Q: The target is arylmalonate decarboxylase from Rhodobacterales, and the binder is a 78-residue minibinder.
Target sequence: MKHIGLIVPPAAGEVPPEASWMYPDIHFEARGLGLRTMSEDGYAGVVDRTIDLARDLRRSGAKAISVMGTSLSFFRGRTFEQELIGRLEDATDLPVDTMASAVARGLLELGTRRIAVQTAYRAPVNDMLRTYLGEWGLQVMTLRSLNIEAIDVVADVTAATMILEVHQLHEEAPVCDGILISCGGLRMAETSPRLRRDLRKPVVSSAEAGLWGAVGLLSPDRAEAASKVFTAPPPH
Starting binder sequence: MSRKKIQKMLDELILEVYDAYRDGSYITEEELEELEKRLEELNRAIAQSKEKDAQYFKRRANFLKKIFNRVKRRYDKR

Predicted complex (target, then binder):
């Protein structure tokens, strides 16, 4: 039985729609942390809540856990993130991943190193993301942001807006070897394939990477190569 | 014109201009002229909006016009 637990920032605790697009044969169950903002101040007390939700997902039958808040996991950097993963694994006896680490692993597996980044965050969080990616050896050549604090406002961002923003991002760093769309609340399932074809470069979104990483926890033999997920197929 | 309506106009134009940019060999002169007319309508609607909204939409419309001009140049070379 393929069953993955997701811990997501909004209180509603909904499975990202990318899950059914990417992995229709996997049961995803989600729990919400209740975060309303993407700011540093919104994360106080969140670790204990994350542990409680992970235990609840284990009791519900999850076989792996993913923490799906990119900004949530990189506030204190890579060392803290690994400690958080360890605490969640200890509490649940399950394999655990984070969306942020899955993003970094996907970009590295693709061979990308000099990336262009699109976010929705305010400046302090963008700075934390730059530092976090740097800890993985990823150079951010340019970063554009929608500059949104409220998580529910991110949900209103249209696919067309993301198409325009990412094309403009690419114009600012045309020599980048990959593109990251960092914010799990941005809906990219239908737009990422289009952007991959149009720009002929890898395009990694946080939600897609988080789900890809979580599926990889169920079995290494079932993990898809990052290139299959994040690049356009070759032209016929 | 409301912010929501301007956003809808912009969204529709983004999709259509980038479809034409990708598939430029299929666009007709009439379609090209219609897109140009709608971009002008968008700019007029932006000019009538609140200053805060106008700056946001104007930057995006200007970039989209740049992409449209590339489509037009490719058409003119056919």
């Amino acid at each position: 039985m393929k069953h993955i637990g997701l811990i997501v920032p909004p209180a509603a605790g909904e499975v990202p729609p990318e899950a059914s697009w990417m992995y229709p044969d996997i049961h995803f169950e989600a729990r919400g942390l209740g975060l309303r903002t993407m700011s540093e101040d919104g994360y106080a007390g969140v670790v204990d809540r994350t542990i409680d939700l992970a235990r609840d997902l284990r009791r519900s039958g999850a076989k792996a856990i993913s923490v799906m808040g990119t900004s949530l996991s990189f506030f204190r950097g890579r060392t803290f993130e690994q400690e958080l993963i360890g605490r969640l694994e200890d509490a649940t006896d399950l394999p655990v991943d984070t969306m942020a680490s899955a993003v970094a692993r996907g970009l590295l597996e693709l061979g990308t190193r000099r990336i262009a980044v699109q976010t929705a965050y305010r400046a302090p969080v963008n700075d934390m993301l730059r530092t976090y990616l740097g800890e993985w050896g990823l150079q951010v050549m340019t970063l554009r942001s929608l500059n949104i604090e409220a998580i529910d406002v991110v949900a209103d961002v249209t696919a067309a807006t993301m198409i325009l923003e990412v094309h403009q991002l690419h114009e600012e760093a045309p020599v980048c070897d990959g593109i990251l769309i960092s914010c799990g609340g941005l809906r990219m399932a239908e737009t990422s394939p289009r952007l991959r074809r149009d720009l002929r470069k890898p395009v990694v979104s946080s939600a897609e990477a988080g789900l890809w990483g979580a599926v990889g926890l169920l079995s290494p033999d079932r993990a898809e190569a990052a290139s299959k997920v994040f690049t356009a197929p070759p032209p016929h | 014109m409301s912010r929501k309506k301007i956003q809808k106009m912009l969204d529709e134009l983004i999709l259509e201009v980038y479809d034409a940019y990708r598939d430029g060999s299929y666009i007709t002169e009439e379609e090209l002229e219609e897109l140009e007319k709608r971009l002008e309508e968008l700019n007029r609607a932006i000019a009538q909006s609140k200053e805060k909204d106008a700056q946001y939409f104007k930057r995006r419309a200007n970039f989209l016009k740049k992409i449209f001009n590339r489509v037009k140049r490719r058409y003119d070379k056919r």
No laboratory affinity data stand behind any of this; the structures and the binding outcomes are all computed predictions. Take F63L first, on the binder's third helix. How does that replacement alter the interaction between binder and target?

A: It leaves the predicted interaction essentially unaltered, so the parent sequence keeps F63. In the parent model, F63 lies against the target's L164, H167, Q168 and E171. L63 keeps only L164 and Q168, and nearby I14 and L64 each lose a contact, while Y18 picks up L164. Leucine is smaller than phenylalanine but still nonpolar, which may be enough at this spot.

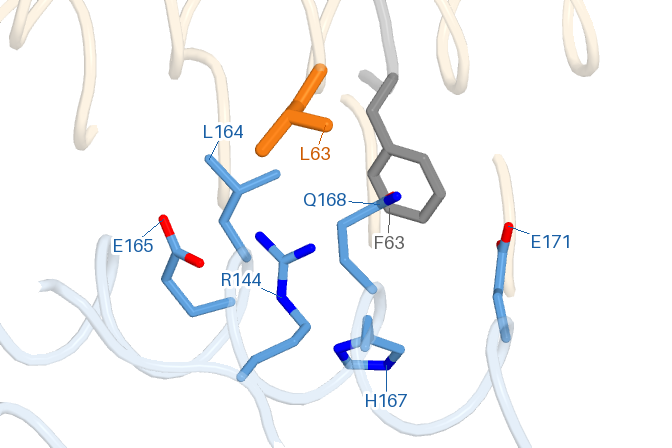
Close-up of F63L, with the old side chain in gray, the new one in orange, and target residues including L164, H167, Q168 and E171 in blue. Only one of the repeated predictions is pictured each time, with dashes for its possible hydrogen bonds; a bond that most other predictions lack is treated as absent in the text.

Q: Stay on the third helix. Could K66Q give the binder a tighter hold on the target?

A: No, the predicted hold is looser, and K66 stays. In the parent model K66 makes only marginal contact with the target's E171, and Q66 has no lasting contact at all. Lysine is positively charged and E171 negatively charged, so a weak attraction may be lost when neutral glutamine takes over.

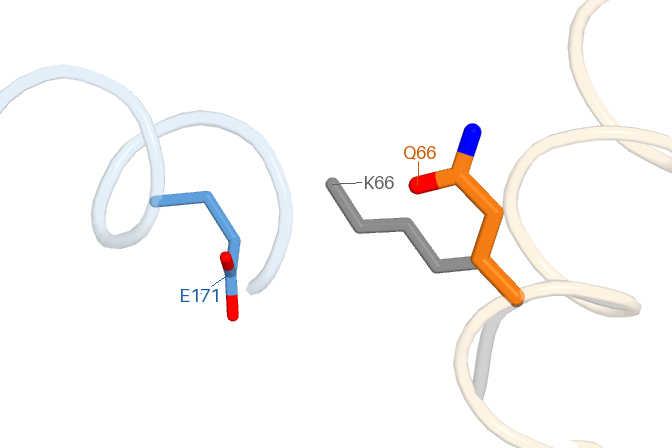
Close-up of K66Q, with the target's E171 in blue.

Q: Now the first helix, where Q7 hydrogen-bonds to the target's T161. Does Q7T make this binder stickier to the target?

A: No, it is predicted to be much less sticky, and the parent sequence is unchanged. T7 no longer reaches the target in any stable way, so the hydrogen bond to T161 goes, and I14 loses its contact with I163. Threonine can also hydrogen-bond, but its side chain is shorter than glutamine's, which probably leaves it short of T161.

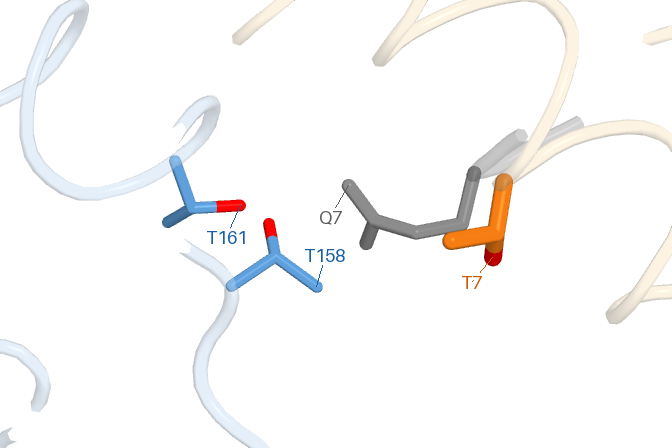
Close-up of Q7T, with the target's T158 and T161 in blue.

Q: Further along that helix, Y18 rests against the target's I163 and H167. Briefly, Y18S and binding?

A: It impairs predicted binding, so Y18 remains in the parent sequence. S18 gives up both of those contacts and makes a hydrogen bond to the target's R194 instead. That new bond does not make up for the loss in the prediction, perhaps because serine is too small and polar to replace the surface tyrosine buries.

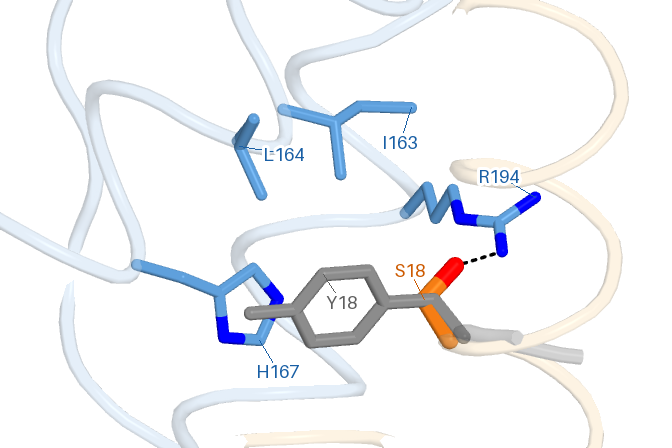
Close-up of Y18S, with the target's I163, L164, H167 and R194 in blue.

Q: D11, also on the first helix, hydrogen-bonds to the target's T158 and touches A160. State how D11G alters the interaction.

A: The predicted interaction is greatly diminished, and D11 stays. The mutant's modelled placement on the target is too uncertain for its contacts to be read. Still, glycine has no side chain with which to replace aspartate's hydrogen bond to T158, and that is a likely part of the cost.

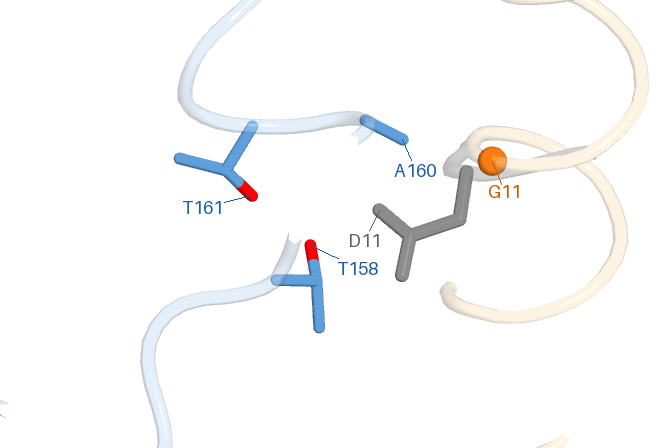
Close-up of D11G, with the target's T158, A160 and T161 in blue.

Q: Back to position 7, this time with an acid. Could Q7D give a tighter hold?

A: No, the predicted hold is far looser, and Q7 is kept. D7 has no stable contact with the target, so the T161 hydrogen bond disappears again. I14 also loses I163, and L64 loses L164. Like threonine, aspartate is shorter than glutamine, which fits the idea that reach matters here, though its negative charge could contribute too.

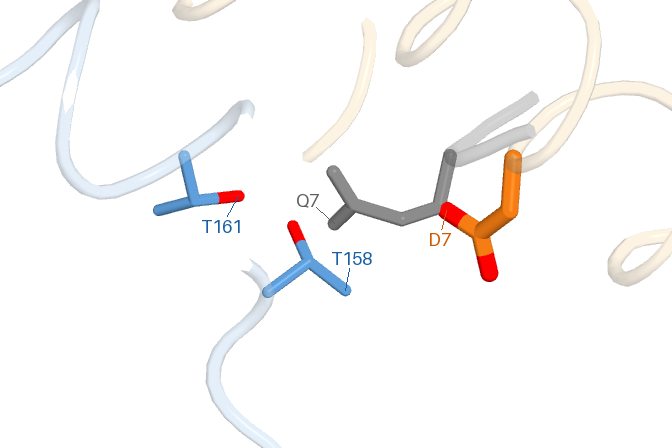
Close-up of Q7D, with the target's T158 and T161 in blue.

Q: I14 sits on the first helix against the target's A160, I163 and L164. Does I14M make the binder stickier?

A: No, it is predicted to be much less sticky, so the parent sequence holds on to I14. Both side chains are nonpolar, so loss of greasy character cannot be the explanation. The longer, more flexible methionine may fit this nonpolar patch less well than compact isoleucine. That is tentative, because the mutant's modelled pose is not reliable enough to compare contacts.

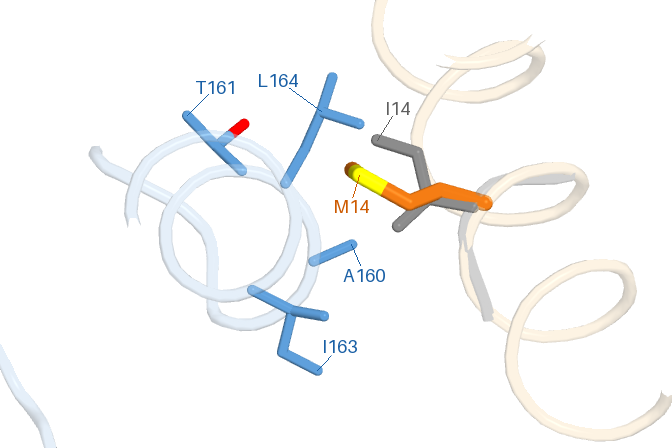
Close-up of I14M, with the mutant laid onto the earlier design's pose and the target's A160, T161, I163 and L164 in blue.

Q: K50 is in a loop and has no stable contact with the target. Briefly, K50N and binding?

A: It improves predicted binding, and N50 joins the parent sequence. N50 does not touch the target either. Elsewhere, the binder's R59 now forms a salt bridge with the target's E165 and a hydrogen bond to Q168, but whether those contacts account for the gain is unclear. The contacts at position 50 itself offer no explanation.

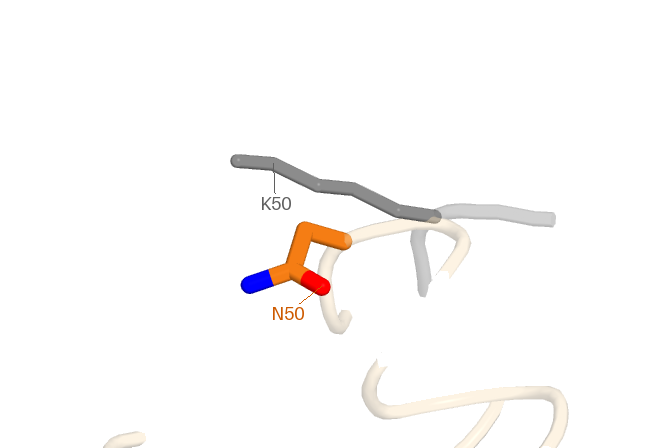
Close-up of K50N, where no target residue is close enough to be drawn.

Q: With N50 in place, consider L15 on the first helix. Its side chain lies on the target's A160, and its backbone hydrogen-bonds to R194. How does L15Y alter the interaction?

A: It leaves the predicted interaction about the same, so L15 stays. Y15 keeps A160 and adds I163, while the backbone hydrogen bond to R194 is no longer seen. Tyrosine's larger aromatic surface may offset that loss, which would explain why the two come out level.

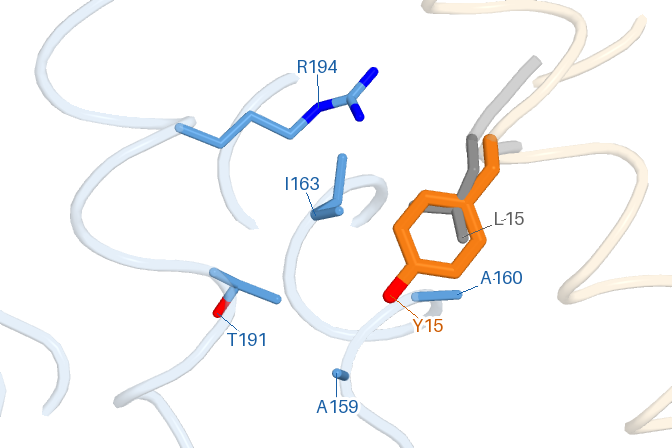
Close-up of L15Y, with the target's A159, A160, I163, T191 and R194 in blue.

Q: On the third helix, R60 rests on the target's L164 and forms a salt bridge with E165. Could R60K tighten the hold?

A: No, the predicted hold stays similar, and R60 is retained. K60 keeps both L164 and the salt bridge with E165, and also touches T161. R59 loses its contacts with E165 and Q168, with no clear penalty. Lysine carries the same positive charge as arginine, which probably explains why the swap is tolerated.

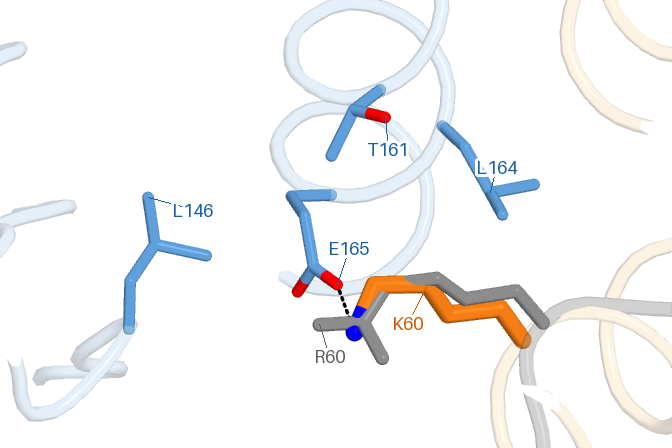
Close-up of R60K, with the target's L146, T161, L164 and E165 in blue.

Q: Then R59 itself, which pairs with the target's E165 and Q168 but also lies near the like-charged R144. Does R59K make the binder stickier?

A: No, it is predicted to be about equally sticky, and R59 remains. K59 has no stable contact with the target, and R22 loses a salt bridge with the target's D198. Since the prediction barely moves, R59's contacts appear to add little, possibly because the nearby positive charge of R144 offsets some of their benefit.

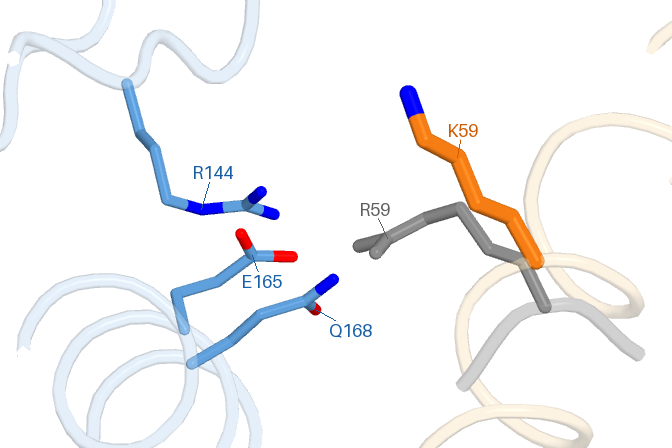
Close-up of R59K, with the target's R144, E165 and Q168 in blue.

Q: Position 7 once more, with glutamine's closest relative. Q7 now touches the target's T158 as well as bonding to T161. Briefly, Q7N and binding?

A: It strongly impairs predicted binding, so Q7 stays. Asparagine carries the same amide group as glutamine on a shorter side chain, so length is the likeliest culprit. The mutant's modelled pose is too uncertain to show which contacts survive.

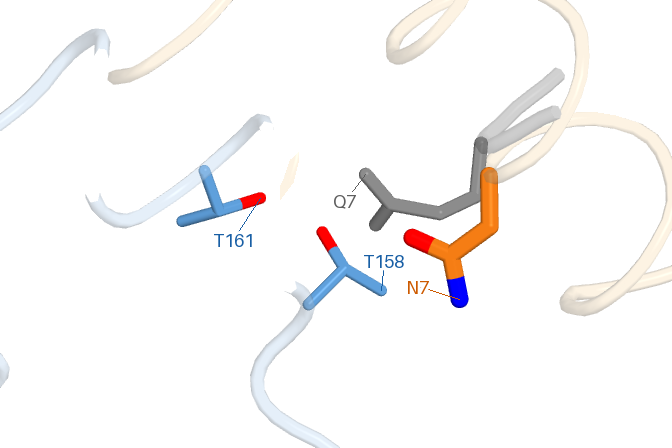
Close-up of Q7N, with the target's T158 and T161 in blue.

Q: D19, on the first helix, forms a salt bridge with the target's R194. State how D19Y alters the interaction.

A: The predicted interaction is greatly diminished, and D19 is kept. Y19 only grazes R194, and tyrosine has no negative charge with which to pair with that arginine, a probable reason for the drop. R59 also loses E165 and Q168, but R59K loses the same contacts at little predicted cost.

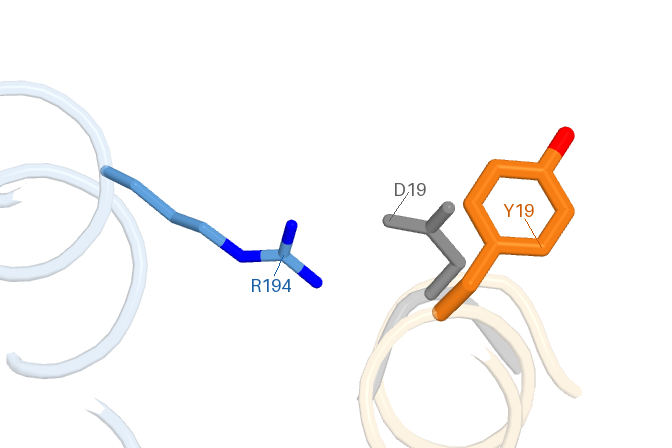
Close-up of D19Y, with the target's R194 in blue.

Q: Return to Y18, which in the current parent lies on the target's H167. Could Y18L give a tighter hold?

A: Yes, a tighter predicted hold, and L18 joins N50 in the parent sequence. L18 keeps the contact with H167, and D11 gains a hydrogen bond to the target's T161. Leucine lacks tyrosine's polar hydroxyl, so a purely nonpolar side chain may suit this place better.

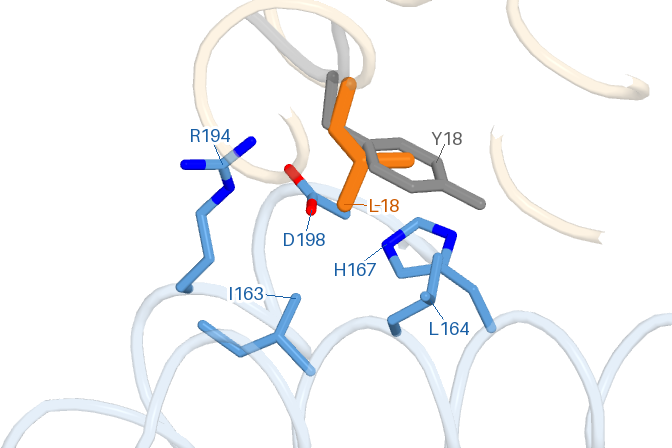
Close-up of Y18L, with the target's I163, L164, H167, R194 and D198 in blue.

Q: And if that leucine becomes an acid, does L18E make the binder stickier?

A: No, it is predicted to be much less sticky, and L18 stays. E18 still touches H167 and even hydrogen-bonds to it, but the binder's modelled pose shifts. D11 loses its bond to T161, and R22 moves to contact H167 and D198. Putting a charge where a nonpolar side chain sat is the likely problem.

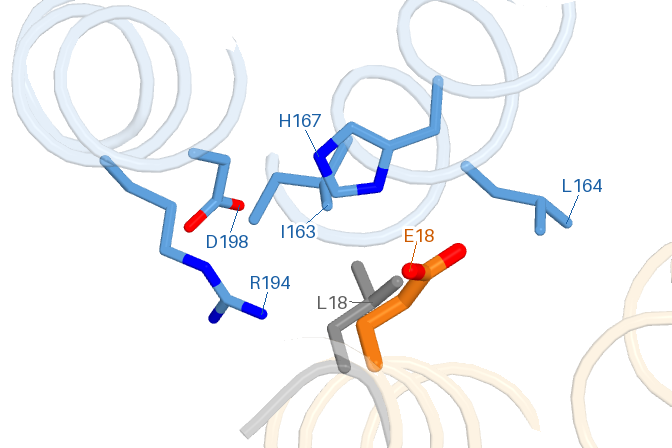
Close-up of L18E, with the target's I163, L164, H167, R194 and D198 in blue.

Q: Which sequence does that leave as the best, and how does it compare with the start?

A: The best design carries K50N and Y18L, and it is predicted to bind far better than the starting sequence.
Final binder sequence: MSRKKIQKMLDELILEVLDAYRDGSYITEEELEELEKRLEELNRAIAQSNEKDAQYFKRRANFLKKIFNRVKRRYDKR

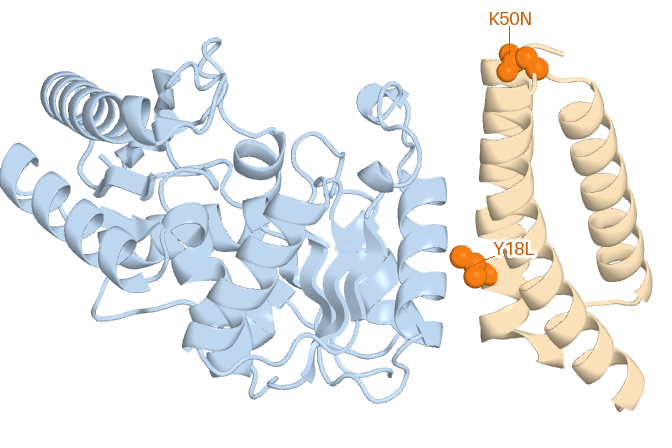
The whole final complex, with the target in pale blue, the binder in pale orange, and the side chains that differ from the start as orange spheres.

Q: What does this target want from a binder?

A: The predictions favor a first helix that combines exact polar contacts with a nonpolar face. Position 7 wants glutamine, which reaches T161; threonine, aspartate and asparagine, all shorter, fare far worse. Position 11 wants a side chain that can hydrogen-bond to T158, as aspartate does, and glycine should be avoided. Position 19 favors a negative charge facing R194, and tyrosine does not replace it.

Between these, I14 covers A160 and L164, and even nonpolar methionine is a poor substitute. Position 15 accepts leucine or tyrosine against A160. Position 18 favors leucine over tyrosine beside H167, while serine and glutamate both cost predicted binding despite forming new hydrogen bonds. A new polar contact is therefore no guarantee of a gain.

The third helix looks more forgiving. Position 60 needs a positive charge near E165, from either arginine or lysine, and position 63 accepts phenylalanine or leucine against L164. Position 59 tolerates arginine or lysine. At position 66, keeping lysine near E171 is favored over neutral glutamine. Asparagine at position 50 also helps in the predictions, but without touching the target, so it is a result to keep rather than a rule to generalize.